The site on this target, a nuclear transport factor 2 family protein from an unclassified Streptomyces, poses a problem of mixed chemistry. Acidic and basic side chains crowd along a helix, right beside aromatic and aliphatic groups from the neighbouring strands and loops. A binder has to cover the greasy parts without stranding the charges. The binder here is a nanobody, and both chains are numbered sequentially, not by an antibody scheme. All structures and binding outcomes below are computed, and none is measured.

The target sequence is MHRDRRAALDTVADAFGRAWTDGAWDAYFALYADDFVFEFPSPPLTGRWTGREAVEHRDRWRAMFEAGRLTTTGEDLRLYDGSWVVTCNHGEGVLRGKPYKGLLTSVFHRIDERGRIVEYREFLGGLTKPV

The starting nanobody is QVQLVESGGGLVRPGGSLRLSCAASGSILDFDILGWYRQAPGKQRELVARITINGVTKYADSVKGRFTISRDNAKNAVYLQMNSLKPEDTAVYYCNAFSFPEGFRDYWGQGTQVTVSS

Modelled complex:
């Protein structure tokens, strides 16, 4: 009975999309477990946090979207593997004062058996060619 | 290495006001987010307020309408105006500066005590 898992993964990916489309960040954050990993594993933005630091850095990531420093403008691909959903997204941003287009991201969400997010992992691409 | 120094803490009666200041050894324009956190005895630290480089703010629900975060780029400082103080606001308050480039750099001050009591 993995249909319930698929529905939970779609709930997560859809809530993520509504966060950057509609500003519905509180609804998306409510899907997280109390303890989760928040991670950017590879340059140009690198970090891995758990506990209180994960909550703090997740809020800071939201703040960059709310300030318009980074935007996601569309989801291009959604993939599933076990307890993971992966969205590949495109958008634009400003990093260190320089604007760029064609920001490509791959965002990995992992859920537990209750459907709560226990891991956020993001890879950023396309930052080497500013507008 | 950036140093942050808080000032303005102290003892105040319930209903009173304090203004916290945070001075940075480098330019505050180098940071994407400036903020205030607090930690009460026996509790985990929590966000009180944050402000982005372009002025977008967020407040903890417990302080909304009573506290105001601001930044003054000309004076190179960030402030927390705390009004209508309650005993529950008693904590050490920490200034925080955060930058996303090159791995999410994070800098903390040493903290300033705020005590609200009769």
């Amino acid at each position: 009975m993995h249909r319930d898992r698929r529905a939970a993964l779609d709930t997560v990916a859809d809530a993520f999309g509504r966060a950057w489309t509609d500003g519905a960040w509180d609804a998306y954050f409510a899907l997280y477990a109390d303890d989760f990993v928040f991670e950017f594993p590879s340059p140009p933005l690198t970090g891995r946090w758990t506990g209180r630091e994960a909550v703090e850095h997740r809020d800071r990531w939201r703040a960059m979207f709310e300030a318009g420093r980074l935007t996601t403008t569309g989801e291009d691909l959604r993939l599933y593997d076990g307890s993971w959903v992966v969205t590949c997204n495109h958008g634009e941003g400003v990093l260190r004062g320089k604007p760029y287009k064609g920001l490509l991201t791959s965002v990995f969400h992992r859920i537990d058996e209750r459907g709560r997010i226990v891991e956020y992992r993001e890879f950023l691409g396309g930052l080497t060619k500013p507008v | 290495q950036v140093q942050l120094v808080e000032s303005g803490g102290g003892l105040v009666r319930p209903g009173g006001s304090l203004r916290l200041s945070c001075a940075a050894s480098g330019s505050i324009l180098d940071f994407d987010i400036l903020g205030w956190y607090r930690q009460a005895p026996g509790k985990q630290r929590e966000l009180v307020a944050r402000i982005t480089i372009n002025g977008v703010t967020k407040y903890a629900d417990s302080v909304k309408g009573r506290f105001t975060i601001s930044r003054d780029n000309a004076k190179n400082a960030v402030y927390l105006q705390m009004n209508s103080l309650k005993p529950e606001d008693t904590a050490v308050y920490y200034c925080n500066a955060f930058s996303f480039p090159e791995g999410f750099r994070d800098y903390w001050g040493q903290g300033t005590q705020v005590t609200v009591s009769s």

In the starting model, the binder's CDR3 lays F98, F100 and F104 against the target, while its Y37, N96 and D106 make polar contacts with target R60. From CDR2, binder R50 and K58 pair with target D59, and from CDR1, D32 pairs with target R69. Each mutant is made from the best design so far, called the reference, and compared with it.

Together, I33M, F98Y and F104L may render the binder less potent than the reference, according to the prediction. In the reference, binder I33 rests on target R60, F98 on target H57 and R60, and F104 on target F40, L45, T46, W49 and W61. Leucine offers that broad patch less surface than a ring does, but the mutant cannot be placed reliably on the target, so no single cause can be assigned. The starting design stays the reference.

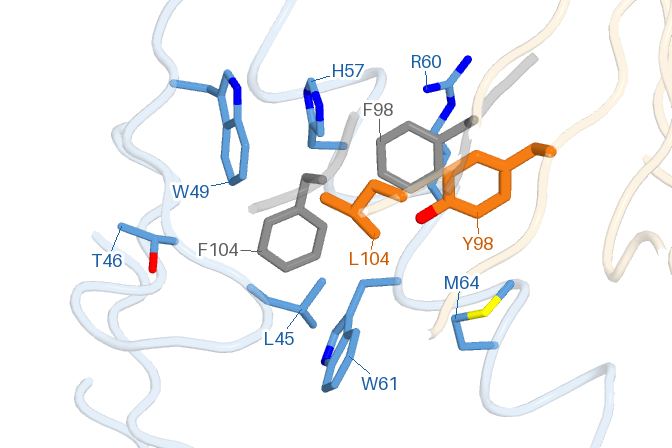
F104L and F98Y are shown with target L45, W49, H57, R60 and W61, with old side chains in gray, new ones in orange and target residues in blue. Only one of the repeated predictions is pictured each time, with dashes for its possible hydrogen bonds; the text follows the consensus of the predictions, so the two can differ.

Under L29Y, T52V and V56N, the predicted affinity moves upward. Binder L29 in CDR1 has no lasting contact, whereas tyrosine reaches target R96 and G97. In CDR2, valine replaces the threonine hydroxyl with a methyl and shifts from target A67 to A63, while position 56 only grazes target E66 either way. The added nonpolar contact may outweigh a lost hydrogen bond from binder N54 to the backbone of target A67, though the credit cannot be divided. All three mutations enter the reference.

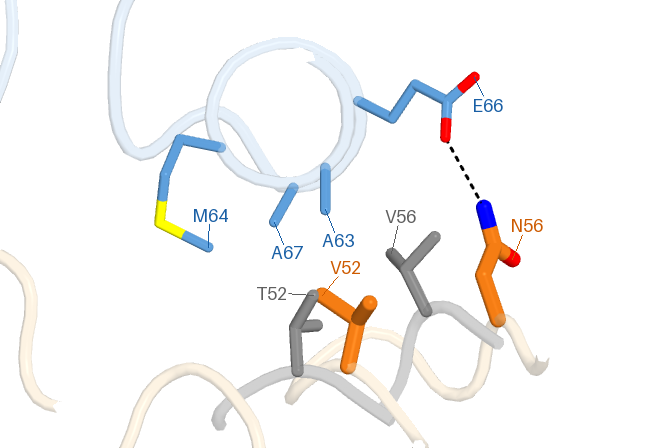
T52V and V56N are shown with target A63, M64, E66 and A67.

The CDR2 pair R50I and K58L is a predicted loss for binding. Both original side chains form salt bridges with target D59. Isoleucine instead lies against target R60 and A63, and leucine against A63, while binder D32 loses its bridge to target R69. The new packing, even with a bridge gained between binder R45 and target E56, apparently does not repay stripping D59 of these partners. Both basic residues stay.

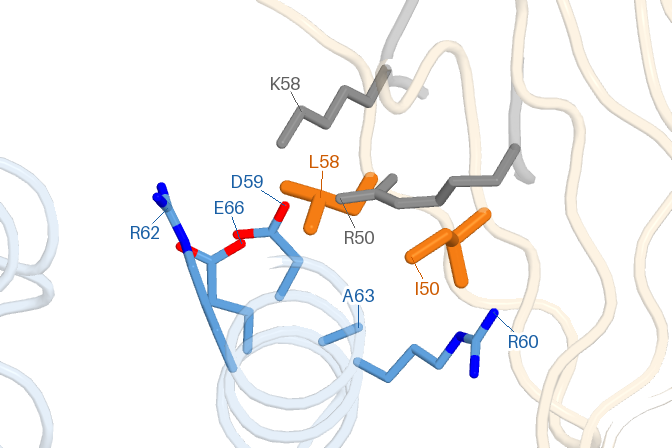
R50I and K58L are shown with target D59, R60, R62, A63 and E66.

Upon P101F, the complex is predicted to form far more readily. The proline in CDR3 touches only target R96, but phenylalanine spreads over target R69, L70 and L95, and binder F104 picks up target T46. The ring probably buries the leucines and the aliphatic stem of the arginine, a surface that proline is too short to cover. P101F is carried forward.

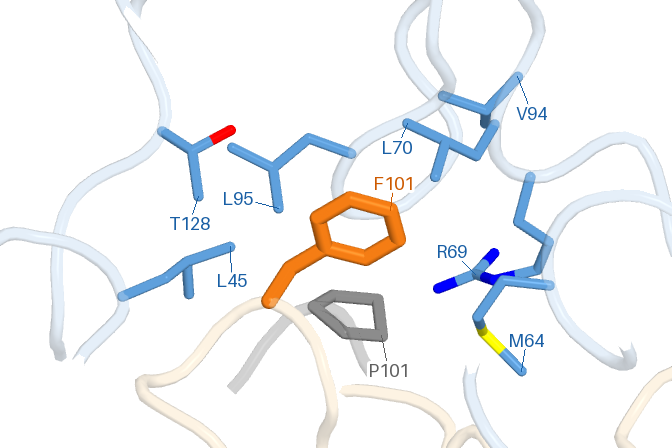
P101F is shown with target M64, R69, L70, V94 and L95.

R105K may leave the binder about as potent as the reference in the model. Neither side chain at this CDR3 position keeps a contact with the target, and the charge is conserved, so the interface has little to register. The reference is unchanged.

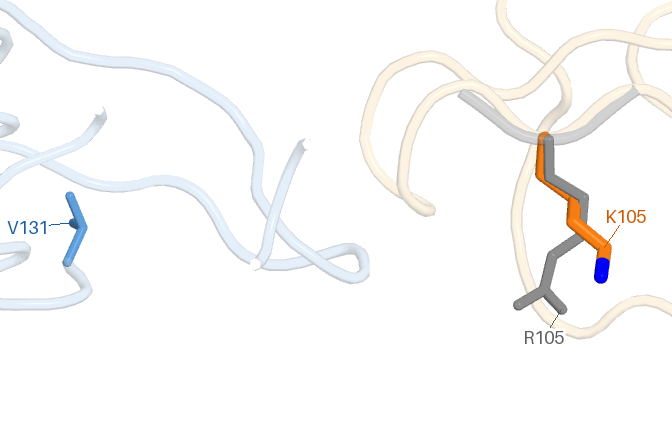
R105K is shown with target V131.

Under G103S combined with R105K, the computed affinity rises. Binder G103 merely brushes the target's P44, L45 and T46 loop, whereas serine hydrogen-bonds to the backbone of T46, and binder F101 extends its contact to target V94. Since R105K alone is neutral, the serine is the likely source of the gain, perhaps by fastening CDR3 to that loop. Both mutations join the reference.

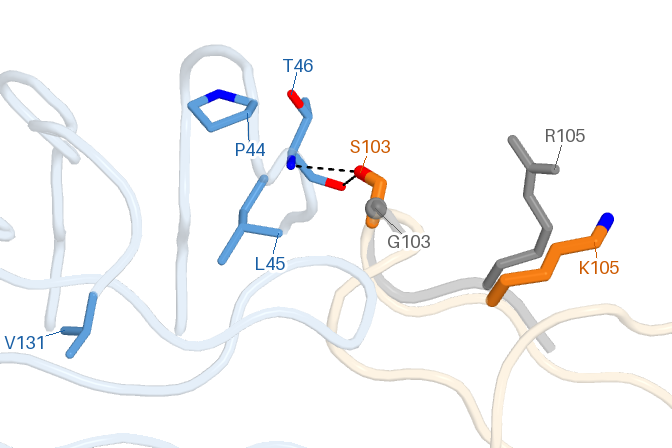
G103S and R105K are shown with target P44, L45, T46 and V131.

I28L is predicted to be roughly binding-neutral. This CDR1 position makes no sustained contact as either isomer. Binder Y29 slips off target R96 and binder F101 off target V94 without evident cost, which suggests that those contacts are marginal. The reference keeps I28.

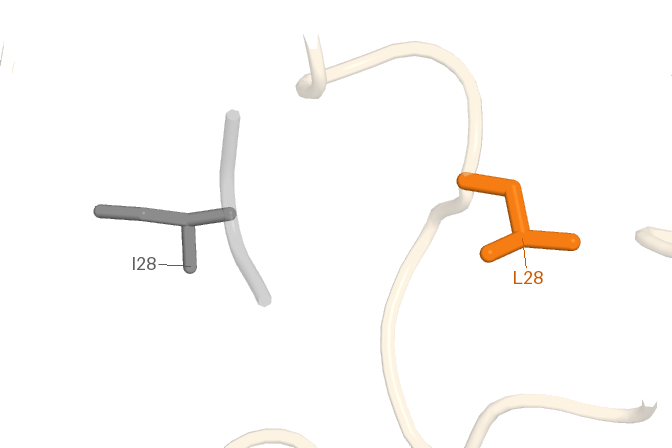
I28L is shown with the old binder laid onto the new pose and no target residue near enough to draw.

Upon F98W, the modelled complex forms less readily. Tryptophan keeps the phenylalanine's contacts with target H57 and R60 and adds M64, and binder E102 gains a salt bridge to target R96. The contacts therefore do not explain the loss, although the larger indole may fit awkwardly against the helix. F98 stays.

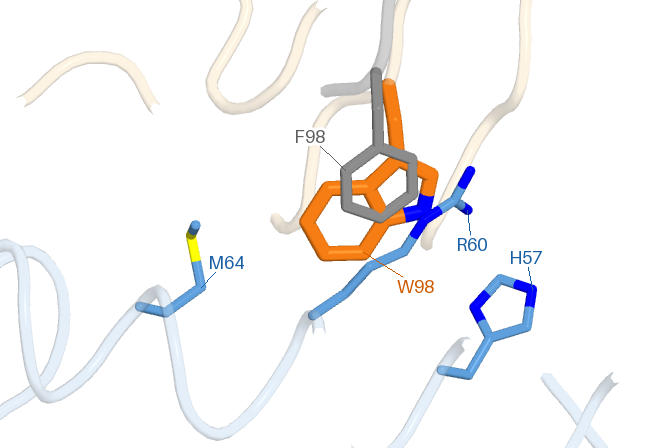
F98W is shown with target H57, R60 and M64.

S103T is expected to make the binder less potent. Threonine forms the same hydrogen bond to the backbone of target T46 as serine, so the contacts give no reason for the drop. Its branching methyl may restrict a CDR3 position that accommodates glycine and serine. The reference keeps S103.

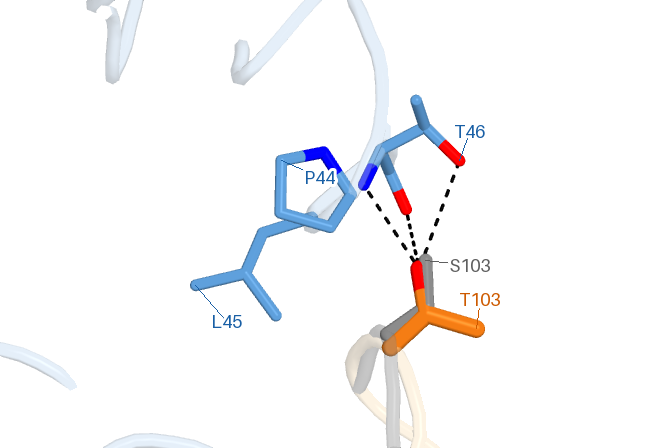
S103T is shown with target P44, L45 and T46.

Under I33L, V52T and S103G, the predicted affinity moves downward. Leucine retains the contacts of binder I33 with target R60 and M64 and adds A63. The other mutations are reversions: threonine returns from target A63 to A67, and glycine gives up the hydrogen bond to target T46. Binder N96 also loses its hydrogen bond to target R60. Undoing parts of earlier gains is a plausible cause, leaving the effect of I33L unknown, and none is kept.

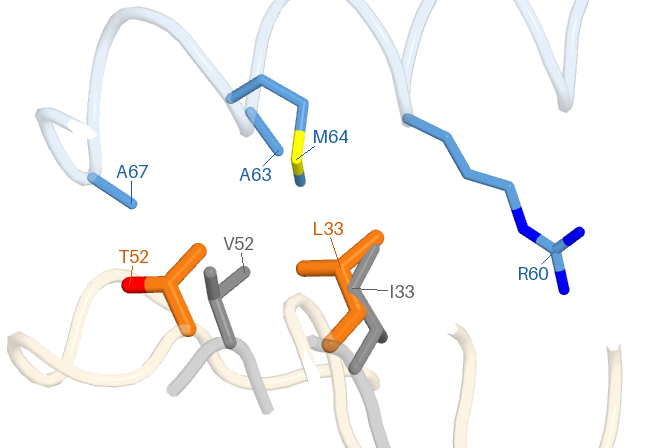
I33L and V52T are shown with target R60, A63, M64 and A67.

The combination of I33V, R50D and F98Y is a large predicted loss for binding. The model finds no dependable arrangement for the complex, so only the old contacts can guide an explanation. R50D puts an acid where the binder pairs with target D59, inviting repulsion. Valine shortens the side chain lying on target R60 and M64, and tyrosine adds a hydroxyl to the ring against target H57 and R60. Any of these could contribute, and the reference stands.

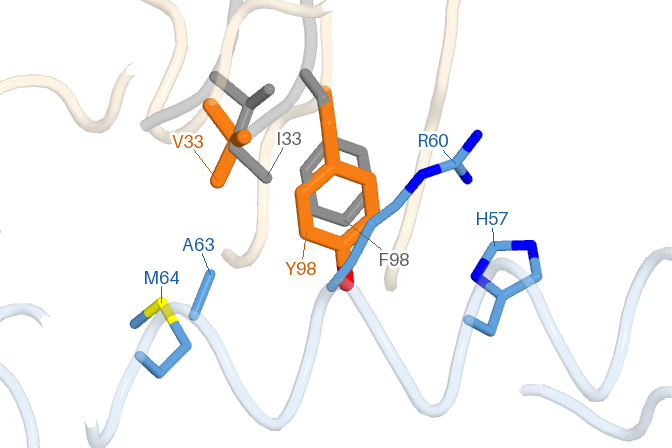
F98Y and I33V are shown with target H57, R60, A63 and M64.

Upon I33R and F100I, the complex is expected to form far less readily. Again there is no trustworthy pose. Arginine would bring a positive charge to where binder I33 meets target R60 and M64, and isoleucine removes the ring that spans target L45, W61, M64 and L70. Repulsion and poorer filling are both plausible, and neither mutation is adopted.

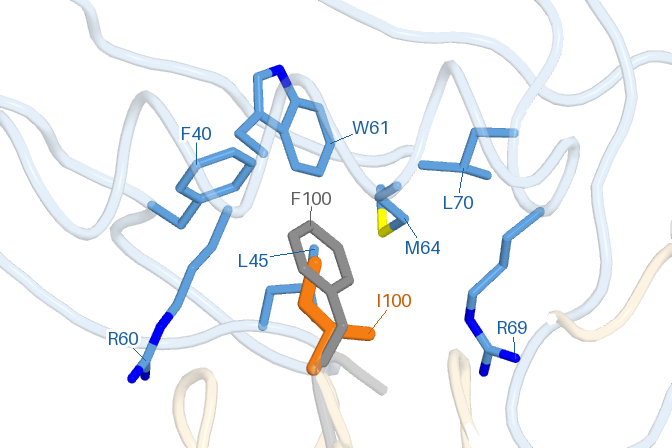
F100I is shown with target L45, W61, M64 and L70.

F101M with F104N may render the binder much less potent, by the model's estimate. Methionine holds target L95 and touches R96, but lets go of R69, L70 and V94. Asparagine keeps only target W49 from the patch of F40, L45, T46 and W49 under binder F104. Binder F100 also loses target W61, suggesting that the CDR3 rings support one another. Both phenylalanines remain.

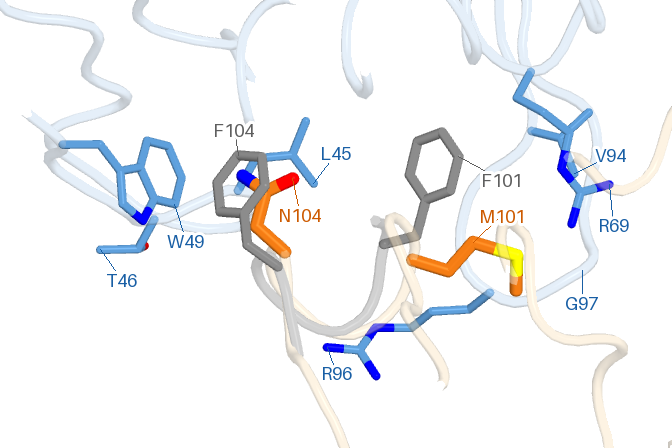
F101M and F104N are shown with target L45, T46, W49, R69 and V94.

Under D32E and S103G, the modelled affinity falls. Glutamate preserves the contact of binder D32 with target M64 and its salt bridge to target R69, and also lies along that arginine. Glycine again forfeits the hydrogen bond to target T46, and binder F98 leaves target H57. The missing serine could account for the result, so the longer acid is not shown to be harmful. Neither mutation is carried forward.

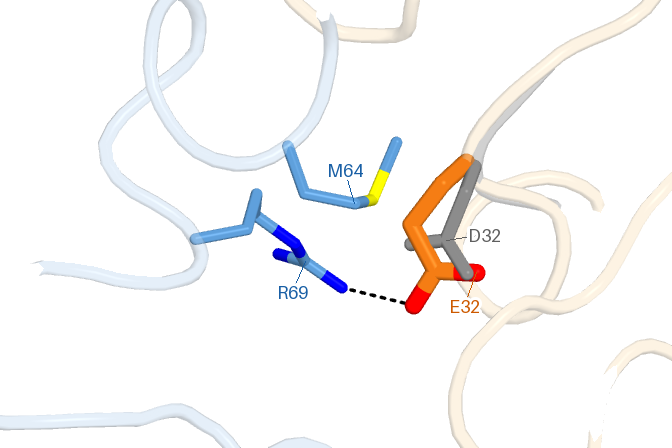
D32E is shown with target M64 and R69.

Taken together, I28L, F101L and S103G are a large computed loss for binding. Position 28 remains out of contact and is neutral when changed alone. At binder position 101, leucine touches target V94 and L95 but not R69 or L70, while glycine drops the bond to target T46. The steeper fall than in other S103G mutants suggests that a hydrophobic side chain at 101 also needs the reach of a ring. The reference is retained.

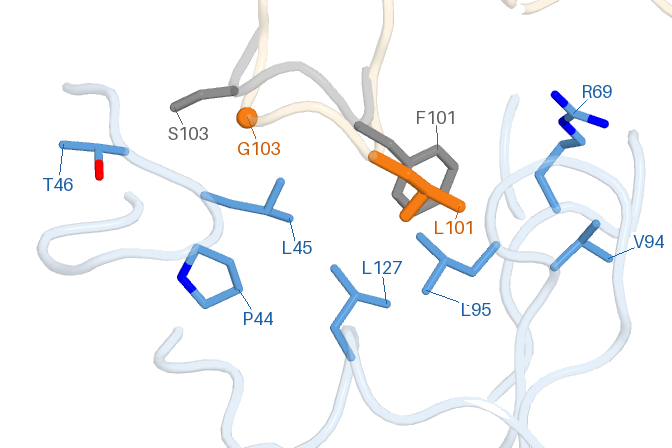
F101L and S103G are shown with target P44, L45, T46, R69, V94 and L95.

Upon Y29D and F100I, the complex forms less readily in the prediction. Aspartate abandons the tyrosine's contact with target R96 and forms no salt bridge in its place. Isoleucine keeps target W61 and M64 but loses L45 and L70, consistent with a partly filled hydrophobic patch. Because F100I still allows a pose here, I33R probably contributes to the larger loss when it accompanies F100I. Y29 and F100 stay.

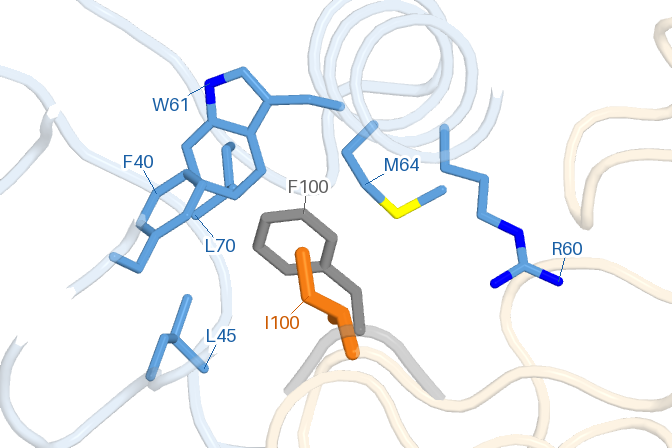
F100I is shown with target F40, L45, W61, M64 and L70.

I53L with F98V is predicted to make the binder far less potent. Leucine in CDR2 hardly reaches target R69, on which binder I53 rests, and valine keeps target R60 but loses H57. Binder F104 shifts toward target H57, R60 and W61 and away from F40, as though filling the vacancy, while binder N96 loses its bond to target R60. This suggests that F98 helps organize CDR3, though I53L may share the cost. Neither is kept.

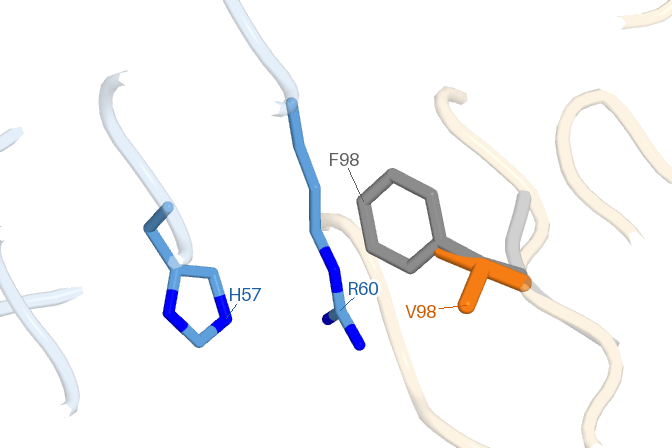
F98V is shown with target H57 and R60.

Under Y29F, F98Y and S103R, the expected affinity moves downward. Without its hydroxyl, binder position 29 no longer holds target R96, and with an added hydroxyl, position 98 touches target R60 but not H57. Arginine at 103 hydrogen-bonds to the backbone of target P44 in place of T46. Each mutation alters a contact, so their shares are uncertain, and the reference holds.

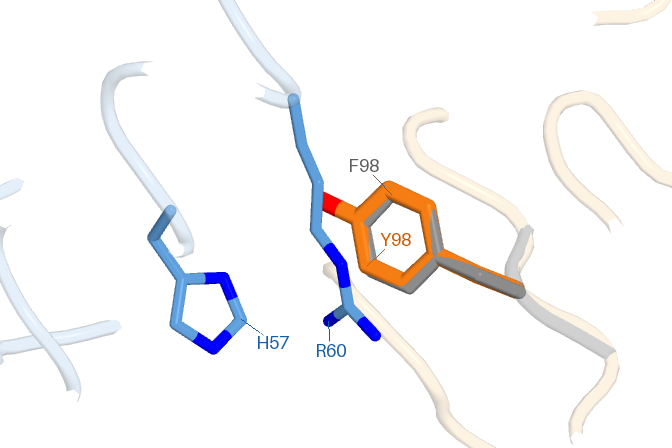
F98Y is shown with target H57 and R60.

The best design overall carries L29Y, T52V, V56N, P101F, G103S and R105K. It is predicted to bind far better than the start, with a confidently modelled interface.

Its sequence is QVQLVESGGGLVRPGGSLRLSCAASGSIYDFDILGWYRQAPGKQRELVARIVINGNTKYADSVKGRFTISRDNAKNAVYLQMNSLKPEDTAVYYCNAFSFFESFKDYWGQGTQVTVSS

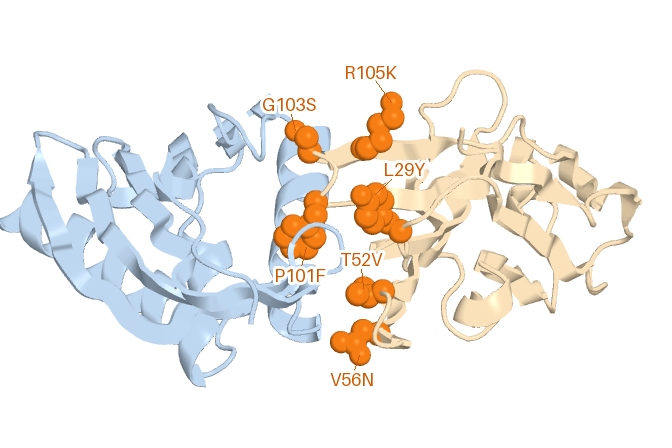
The whole final complex is shown with the target in pale blue, the binder in pale orange and the side chains that differ from the start as orange spheres.

For this target, the predictions favor a CDR3 rich in phenylalanine. Binder F98 covers target H57 and R60, F100 spans target L45, W61, M64 and L70, F101 reaches target R69, L70, V94 and L95, and F104 covers target F40, L45, T46 and W49. The evidence is most direct at 101, where the ring beats proline, and at 98, where it beats tryptophan; positions 100 and 104 change only in combinations. At binder position 103, the predictions prefer serine, bonded to the backbone of target T46, over glycine or threonine.

Around that core, they favor keeping the polar partners matched: binder R50 and K58 for target D59, an acid at 32 for target R69, and Y37, N96 and D106 for target R60, although that last group is never varied. Compact hydrophobes at binder positions 33 and 52 and tyrosine at 29 accompany the best results, while conservative swaps at 28 and 105 matter little. The predictions argue against shrinking the CDR3 rings, trading the D59 salt bridges for nonpolar contact, or placing like charges opposite target D59 or R60.